The starting design is a nanobody modelled against a largely helical surface of a DUF86 domain-containing protein from Actinomycetes.

Target sequence: MSRTTGEILRESLLHFEMMHRHACGDVADQMVIDAICMRLSAGIEALSRLAPEIRDDLFGEDWPVMWGMRNRIAHGYLLVDAVVVRQTVNVDLPGIEQTIRSALN

Starting nanobody: QWQLVESGGGLVQAGGSLRLSCTASGFTFSRHSMGWYRQTAGNEREWVAFISVLGITAYADSVKGRFTISRDNAKNTVYLQMNSLKPEDTAVYYCATLTDFTYADPPYWGQGTPVTVSS

Computed backbone of the complex, before any changes:
């Protein structure tokens, strides 16, 4: 066992924070979209290393949805749809980020 | 199969209050986070509030301090208490689970409940 729950949660949150910084750029720019997707994927990937019971307690059935977003990025599907990226960043993710922040405190 | 039914909207004067309800069926409500969203004509939906499976809440900056989300898992219901309403809160309000628009399923939105805040 090499990583604590707290370390994993902090890593994920740092990726999402960088994602939001990228989102301040021009979201019509593909380089900005790519940077957002890289950070979104990295943040979800970090959460995949949580013990399954901790992940289930925090996210319940939200987890398969979050993992599905990460898989679509890995296969390139999300990279071609700025509408989905805007929805994820501005609508789907803010509550998940607050869940992570609360678990750290 | 999955259903989300919003209610409680209406016409209210600025400074007033409304309590919205959203009743869920067809899925295990307690295993999902829930959100409230709103949409004005010609605009994309805007996130308003979120409540996790553990009851952790989050709010958009525009509604912090005025709106409160809560859930009752025994009744499969999520609530939005809206206080100190402003004309800019006028919208159709929807509840939803976390969505992934590219996964082939549309978001599970109900019909929504319209809220009109008059000055």
């Amino acid at each position: 066992m090499s990583r604590t729950t707290g370390e994993i949660l902090r890593e994920s949150l740092l990726h999402f924070e960088m994602m939001h910084r990228h989102a301040c750029g021009d979201v019509a720019d593909q380089m900005v979209i790519d940077a957002i997707c890289m950070r979104l994927s990295a943040g979800i990937e970090a959460l995949s290393r949580l013990a399954p019971e901790i992940r289930d307690d925090l996210f319940g059935e939200d987890w398969p949805v979050m993992w599905g977003m990460r898989n679509r990025i890995a296969h390139g599907y999300l990279l071609v749809d700025a509408v989905v990226v805007r929805q994820t960043v501005n609508v789907d993710l803010p509550g998940i980020e607050q869940t992570i922040r609360s678990a750290l405190n | 199969q999955w259903q989300l039914v919003e209610s409680g909207g209406g016409l209210v004067q600025a400074g007033g209050s409304l309590r919205l309800s959203c009743t869920a069926s067809g899925f295990t409500f307690s295993r999902h986070s829930m959100g409230w969203y709103r949409q004005t004509a010609g605009n994309e939906r805007e996130w308003v509030a979120f409540i996790s499976v553990l009851g952790i809440t989050a709010y958009a900056d525009s509604v912090k301090g005025r709106f409160t989300i809560s859930r009752d898992n025994a009744k499969n219901t999520v609530y939005l208490q809206m206080n100190s309403l402003k004309p800019e809160d006028t919208a159709v309000y929807y509840c939803a689970t976390l969505t992934d628009f590219t996964y082939a399923d549309p978001p599970y939105w109900g019909q929504g409940t319209p809220v009109t805040v008059s000055s």

All structures and outcomes here are computed predictions about the interface, not measurements. Numbering runs sequentially along each chain, without an antibody scheme.

In the first binding loop, CDR1, Arg31 forms salt bridges with target Asp56 and Glu61, His32 rests on that glutamate, and Ser33 hydrogen-bonds to target Asp62. CDR2 lies across target Leu58, Phe59 and the helix from Gly95 to Ser102. CDR3 reaches target Asp62, Val65, Met69, Val84 and Asp92. In the framework, Tyr37 and Trp47 cover target Val91, and Glu44 pairs with target Arg86. Each candidate is an edit of the running best, initially this design.

Problem: What does Ser33Lys do in CDR1?

Solution: It is computed to be strongly unfavorable. Serine hydrogen-bonds to target Asp62 through both side chain and backbone, while the lysine candidate cannot be placed reliably. Despite its complementary charge, lysine may be too long for the site.

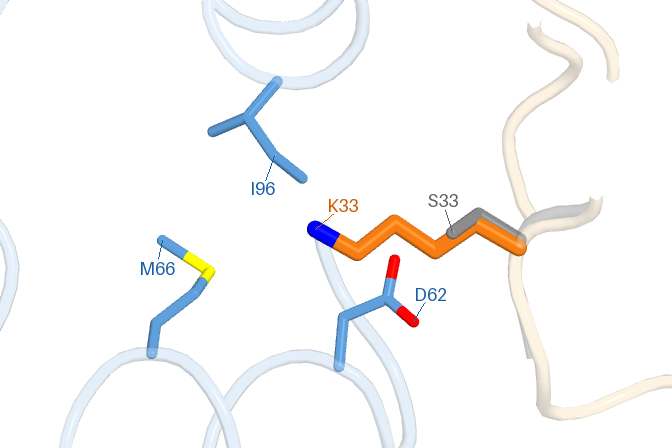
Ser33Lys is overlaid on the earlier pose, with the old side chain gray, the new one orange, and target Asp62, Met66 and Ile96 blue. Only one of the repeated predictions is pictured each time, with dashes for its possible hydrogen bonds; some don't hold up in repeat predictions, and the text doesn't count them.

Problem: How does Thr57Tyr, in CDR2, compare with the running best?

Solution: It comes out behind in the prediction. Threonine only grazes target Gln98, and the tyrosine candidate's position is uncertain, so the contacts do not explain the loss.

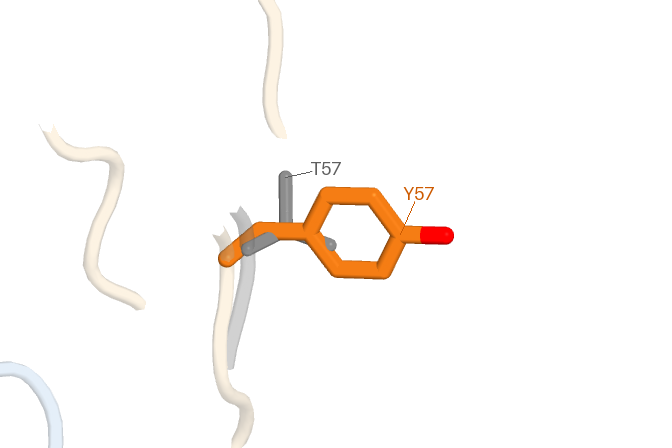
Thr57Tyr is overlaid on the earlier pose, with no target residue near enough to draw.

Problem: What follows from Arg31His in CDR1?

Solution: The candidate is predicted to bind much more weakly. Besides its salt bridges, arginine lies against target Gly60 and Glu61 and shares a backbone hydrogen bond with the latter. No dependable arrangement emerges with histidine, which is shorter and mostly uncharged, and probably cannot span the acidic residues.

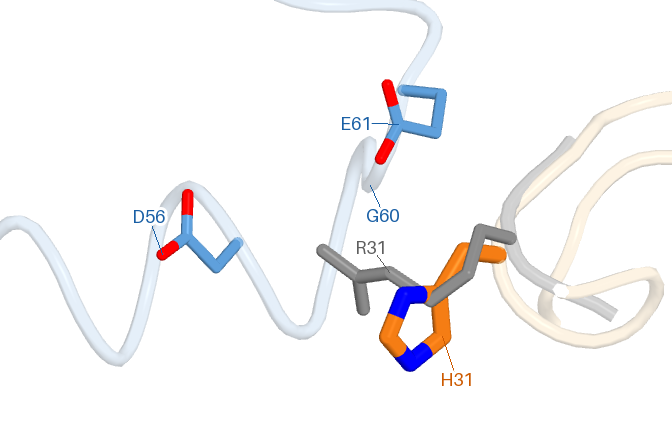
Arg31His is shown beside target Asp56, Gly60 and Glu61.

Problem: How does Arg31Gln fare at the same position?

Solution: This edit is predicted to be very harmful, and it leaves the binding geometry unresolved. Glutamine can donate hydrogen bonds but cannot form salt bridges, which suggests that arginine's charge matters to target Asp56 and Glu61.

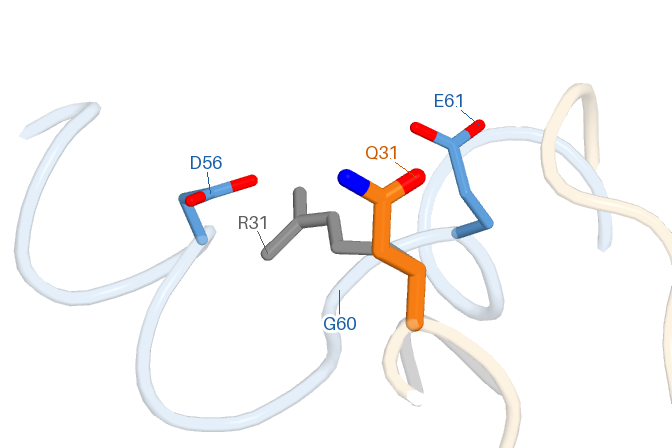
Arg31Gln is superimposed on the earlier pose near target Asp56, Gly60 and Glu61.

Problem: What is the effect of Phe50Leu in CDR2?

Solution: The prediction puts it far behind. Phenylalanine rests on target Gly95, where the absence of a side chain lets a flat ring approach the helix. The leucine candidate has no trustworthy placement, perhaps because a smaller, branched group covers that spot poorly.

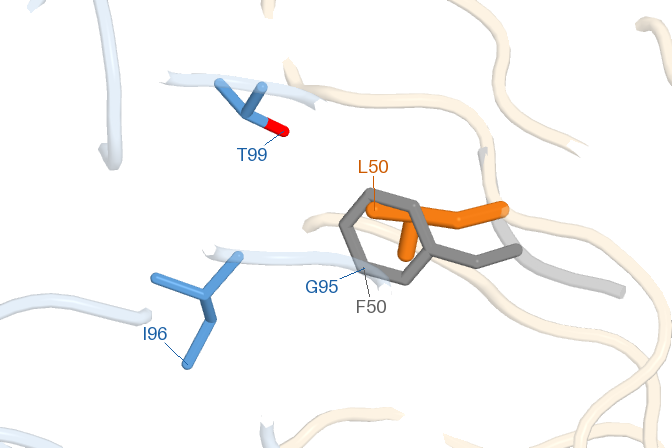
Phe50Leu appears with target Gly95, Ile96 and Thr99.

Problem: Where does the CDR1 edit Arg31Thr rank?

Solution: It is computed to be highly unfavorable, and no clear binding mode emerges. Like histidine and glutamine, threonine lacks arginine's reach and steady positive charge, the likely requirements for bridging target Asp56 and Glu61.

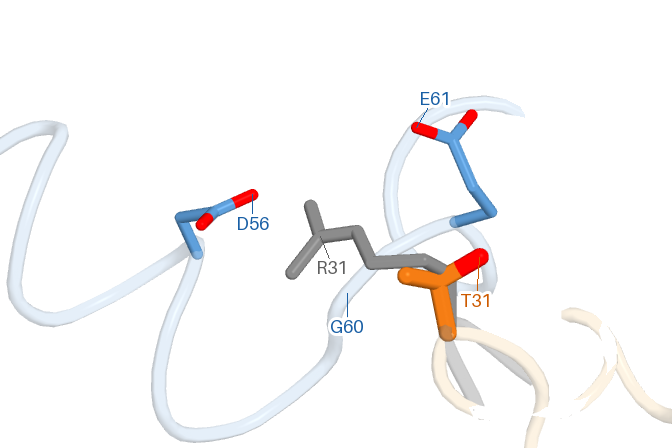
Arg31Thr is set on the earlier pose beside target Asp56, Gly60 and Glu61.

Problem: What happens with Ser52Asp in CDR2?

Solution: Much weaker binding is predicted. Serine only brushes target Thr99, and the new contacts are uncertain, so the cause is unclear. One possibility is the cost of burying a charge where a small neutral group sits.

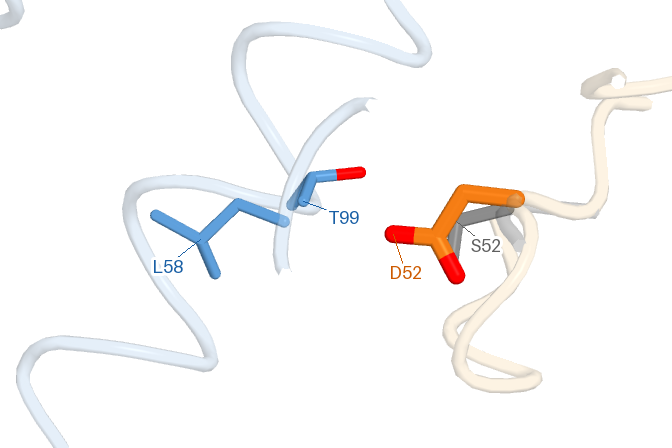
Ser52Asp is overlaid on the earlier pose near target Leu58 and Thr99.

Problem: How does CDR3 respond to Thr102Glu?

Solution: The candidate comes out far behind in the prediction. Threonine makes marginal contact with target Arg72. Glutamate could in principle pair with that arginine, but the modelled complex is too uncertain to show such a pair or to explain the drop.

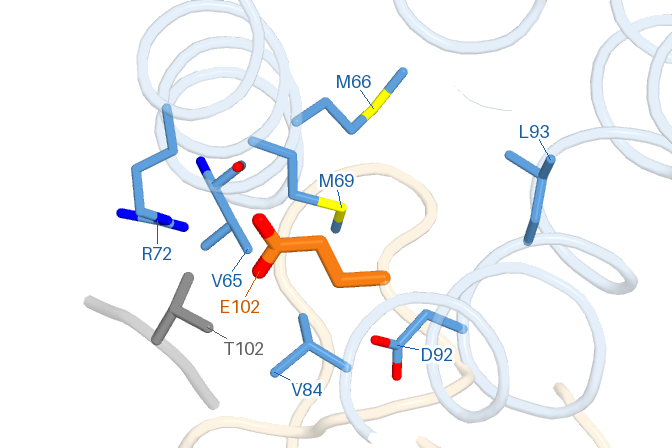
Thr102Glu is placed on the earlier pose among target residues including Met69, Arg72 and Asp92.

Problem: What does Ser33Arg bring to CDR1?

Solution: It is predicted to be very harmful. Serine's close hydrogen bonding to target Asp62 gives way to a poorly defined complex. As with lysine, bulk seems to outweigh any attraction between the charges.

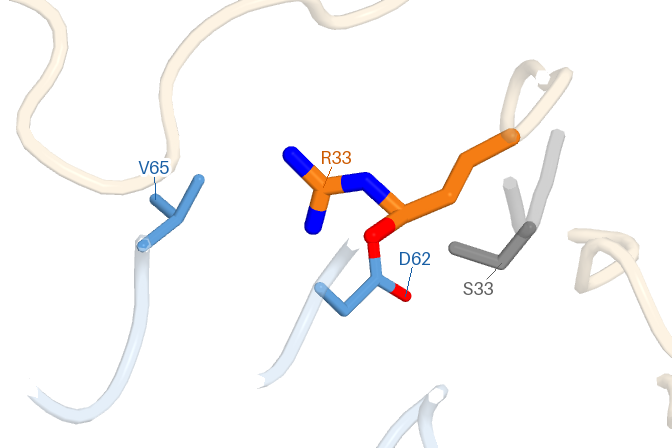
Ser33Arg is shown with target Asp62 and Val65.

Problem: How does Leu98Tyr, in CDR3, perform?

Solution: The edit is computed to be strongly unfavorable. Leucine nestles among target Asp62, Val65 and Asp92, whereas the tyrosine candidate finds no convincing fit. A longer, rigid ring may crowd this space.

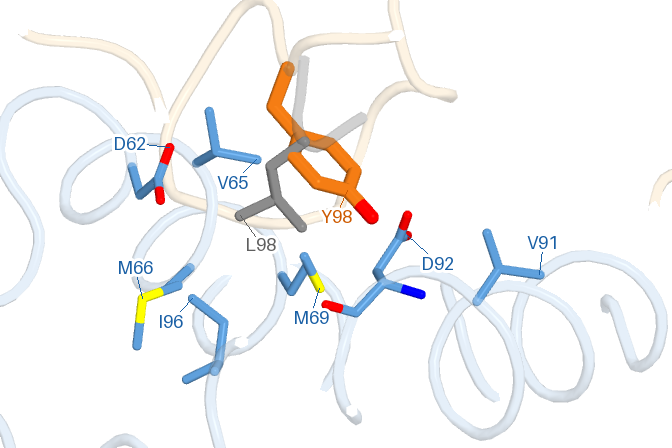
Leu98Tyr is superimposed on the earlier pose among target residues including Asp62, Val65 and Asp92.

Problem: What comes of Leu54Tyr in CDR2?

Solution: This candidate is predicted to bind far more weakly. The binder's leucine meets target Leu58, a pairing of nonpolar residues. Tyrosine may be too large or too polar there, though its contacts cannot be established.

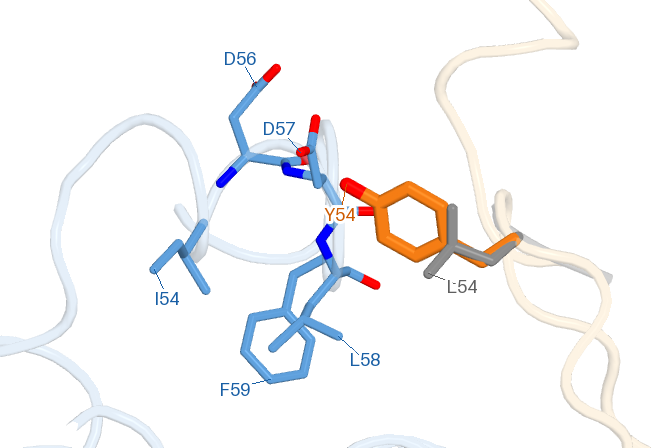
Leu54Tyr is set on the earlier pose near target residues including Asp57, Leu58 and Phe59.

Problem: How does the CDR2 edit Ile56Arg compare?

Solution: It falls far behind in the prediction, and the starting design remains the running best. Isoleucine lies along target Gln98, Thr99 and Ser102, while the arginine candidate has no reliable orientation. A compact nonpolar group apparently suits this helical surface better than a long charged one.

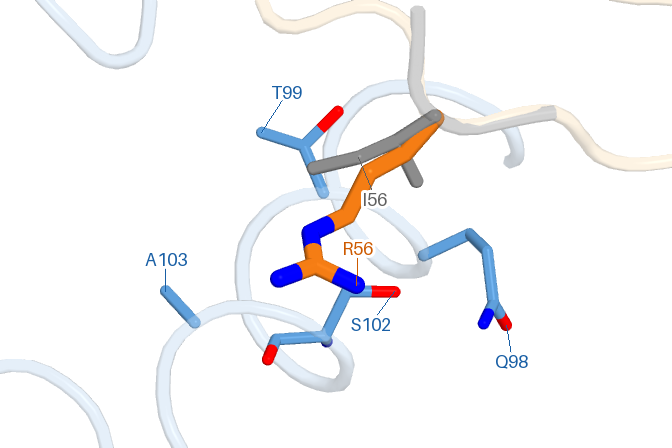
Ile56Arg is overlaid on the earlier pose beside target Gln98, Thr99, Ser102 and Ala103.

Problem: What does Asp100Tyr do in CDR3?

Solution: It is computed to be strongly favorable and becomes the running best. Aspartate touches target Met69, but tyrosine instead lies against target Gln87, Thr88 and Val91, with its backbone hydrogen-bonded to target Asp92.

Its neighbors adjust too. Binder Thr99 adds a backbone hydrogen bond to target Asp92, binder Phe101 reaches target Met66, and binder Leu98 trades target Val65 for Ile96. The gain plausibly comes from broader packing and from removing a negative charge near the target's Asp92.

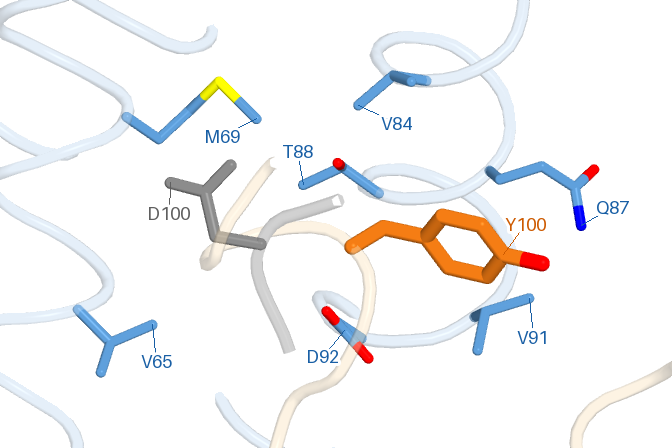
Asp100Tyr appears among target residues including Met69, Gln87, Thr88, Val91 and Asp92.

Problem: With Tyr100 carried forward, what is the effect of Ala104Pro in CDR3?

Solution: The edit is predicted to be helpful and joins the running best. Alanine has no consistent target contact, whereas proline rests on target Arg72. Binder Tyr103 gains a backbone hydrogen bond to that arginine, while losing its contact with target Met69 and its hydrogen bond to the backbone of target Asp81. Binder Phe101 now also meets target Ile44 and Ile96. Proline restricts backbone motion and may steady the loop in this arrangement.

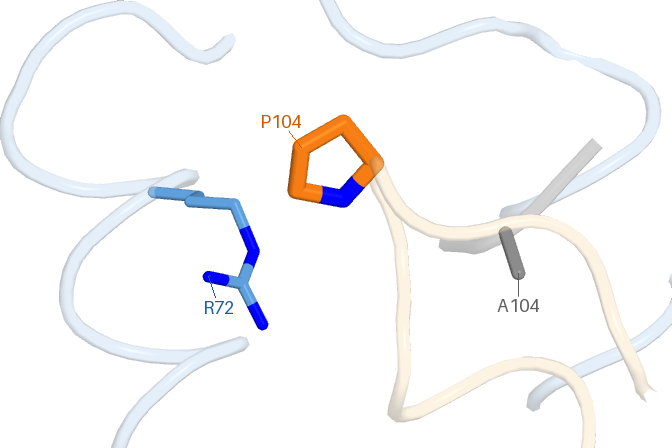
Ala104Pro is shown beside target Arg72, with the old binder overlaid on the new pose.

Problem: How does Ser33Tyr fare in CDR1 of this running best?

Solution: It is predicted to bind much more weakly and is not kept. Tyrosine retains the backbone hydrogen bond to target Asp62 but loses serine's side-chain one. It presses against target Phe59, Asp62 and Ile96, and hydrogen-bonds to target Thr99 and the Leu58 backbone.

Meanwhile, binder Arg31 loses its salt bridge to target Glu61 and its contact with Gly60, and binder Val53 leaves target Phe59. The ring seems to make its contacts at its neighbors' expense. Together with lysine and arginine, it points to a need for a small side chain.

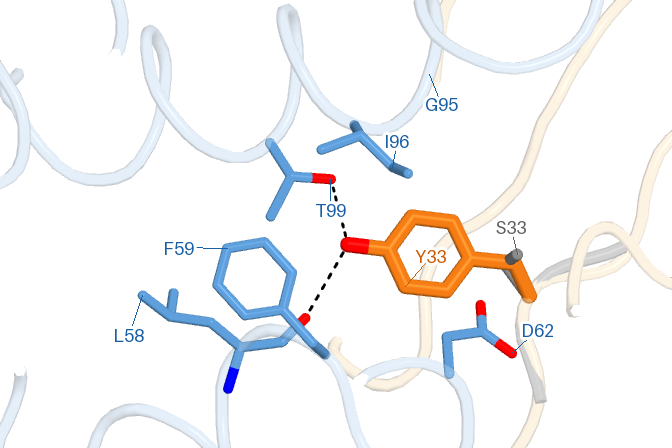
Ser33Tyr appears with target Leu58, Phe59, Asp62, Gly95, Ile96 and Thr99.

Problem: What follows from Phe101Val in CDR3?

Solution: It comes out behind in the prediction, so the running best stands. Phenylalanine fills a mostly nonpolar pocket lined by target Leu40, Ile44, Val65, Met66, Met69, Thr88, Asp92 and Ile96, and its backbone hydrogen-bonds to target Arg72 and Asp92. Valine keeps only the Val65 contact. Binder Tyr100 also shifts from target Gln87, Thr88 and Val91 to Val65 and Met69. Valine is probably too short to anchor the loop.

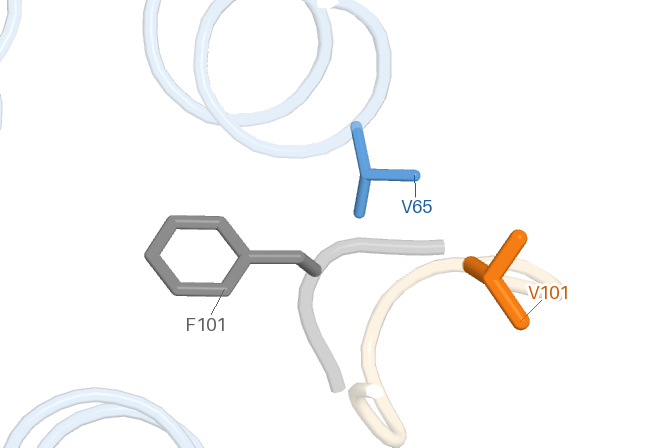
Phe101Val is shown near target Val65, with the old binder overlaid on the new pose.

Problem: What follows from Phe101Leu at the same position?

Solution: This candidate is predicted to bind more tightly and becomes the running best. Of phenylalanine's contacts, leucine keeps the packing against target Met69, Thr88 and Asp92 and the backbone hydrogen bond to Asp92. That reduced set does not itself explain the gain. Leucine may reach far enough to anchor the loop, unlike valine, while fitting more easily than a rigid ring.

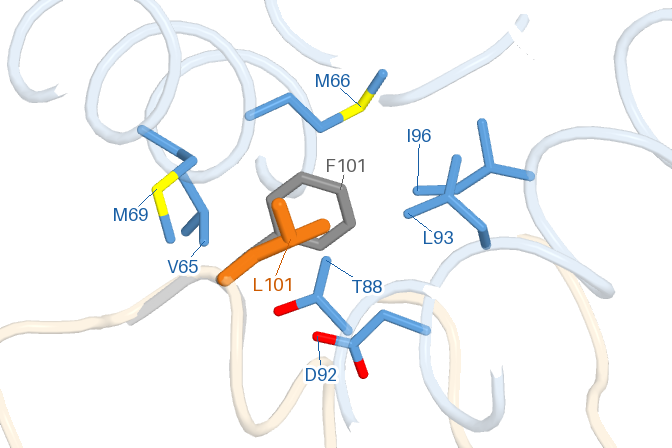
Phe101Leu appears among target residues including Met69, Thr88 and Asp92.

The best design overall combines Asp100Tyr, Phe101Leu and Ala104Pro. It comes out far ahead of the start in the prediction, with a confidently modelled interface.

Final nanobody: QWQLVESGGGLVQAGGSLRLSCTASGFTFSRHSMGWYRQTAGNEREWVAFISVLGITAYADSVKGRFTISRDNAKNTVYLQMNSLKPEDTAVYYCATLTYLTYPDPPYWGQGTPVTVSS

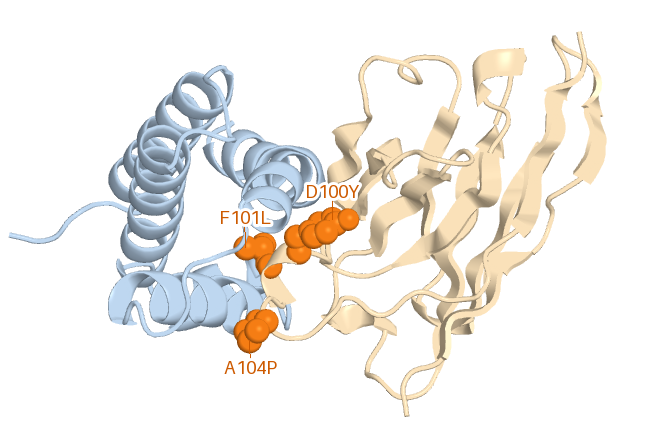
The whole final complex shows the target in pale blue and the binder in pale orange, with the side chains from Asp100Tyr, Phe101Leu and Ala104Pro as orange spheres.

Against this target, the predictions favor a binder with long, positive Arg31 facing target Asp56 and Glu61, and small, hydrogen-bonding Ser33 facing target Asp62. In CDR2, they favor aromatic Phe50 over target Gly95, with aliphatic Leu54 and Ile56 against the helices. In CDR3, they favor Leu98, a tyrosine at 100 against target Gln87, Thr88 and Val91, a medium-sized nonpolar leucine at 101, and proline at 104 beside target Arg72. The binder backbone from 99 to 101 hydrogen-bonds to target Asp92. The framework contacts with target Arg86 and Val91 persist, though no edit tests them.

The predictions argue against shortening or neutralizing binder position 31, adding bulk at 33, and shrinking 50 to leucine or 101 to valine. They also disfavor tyrosine at 54, 57 or 98, acidic side chains at 52 or 102, and arginine at 56.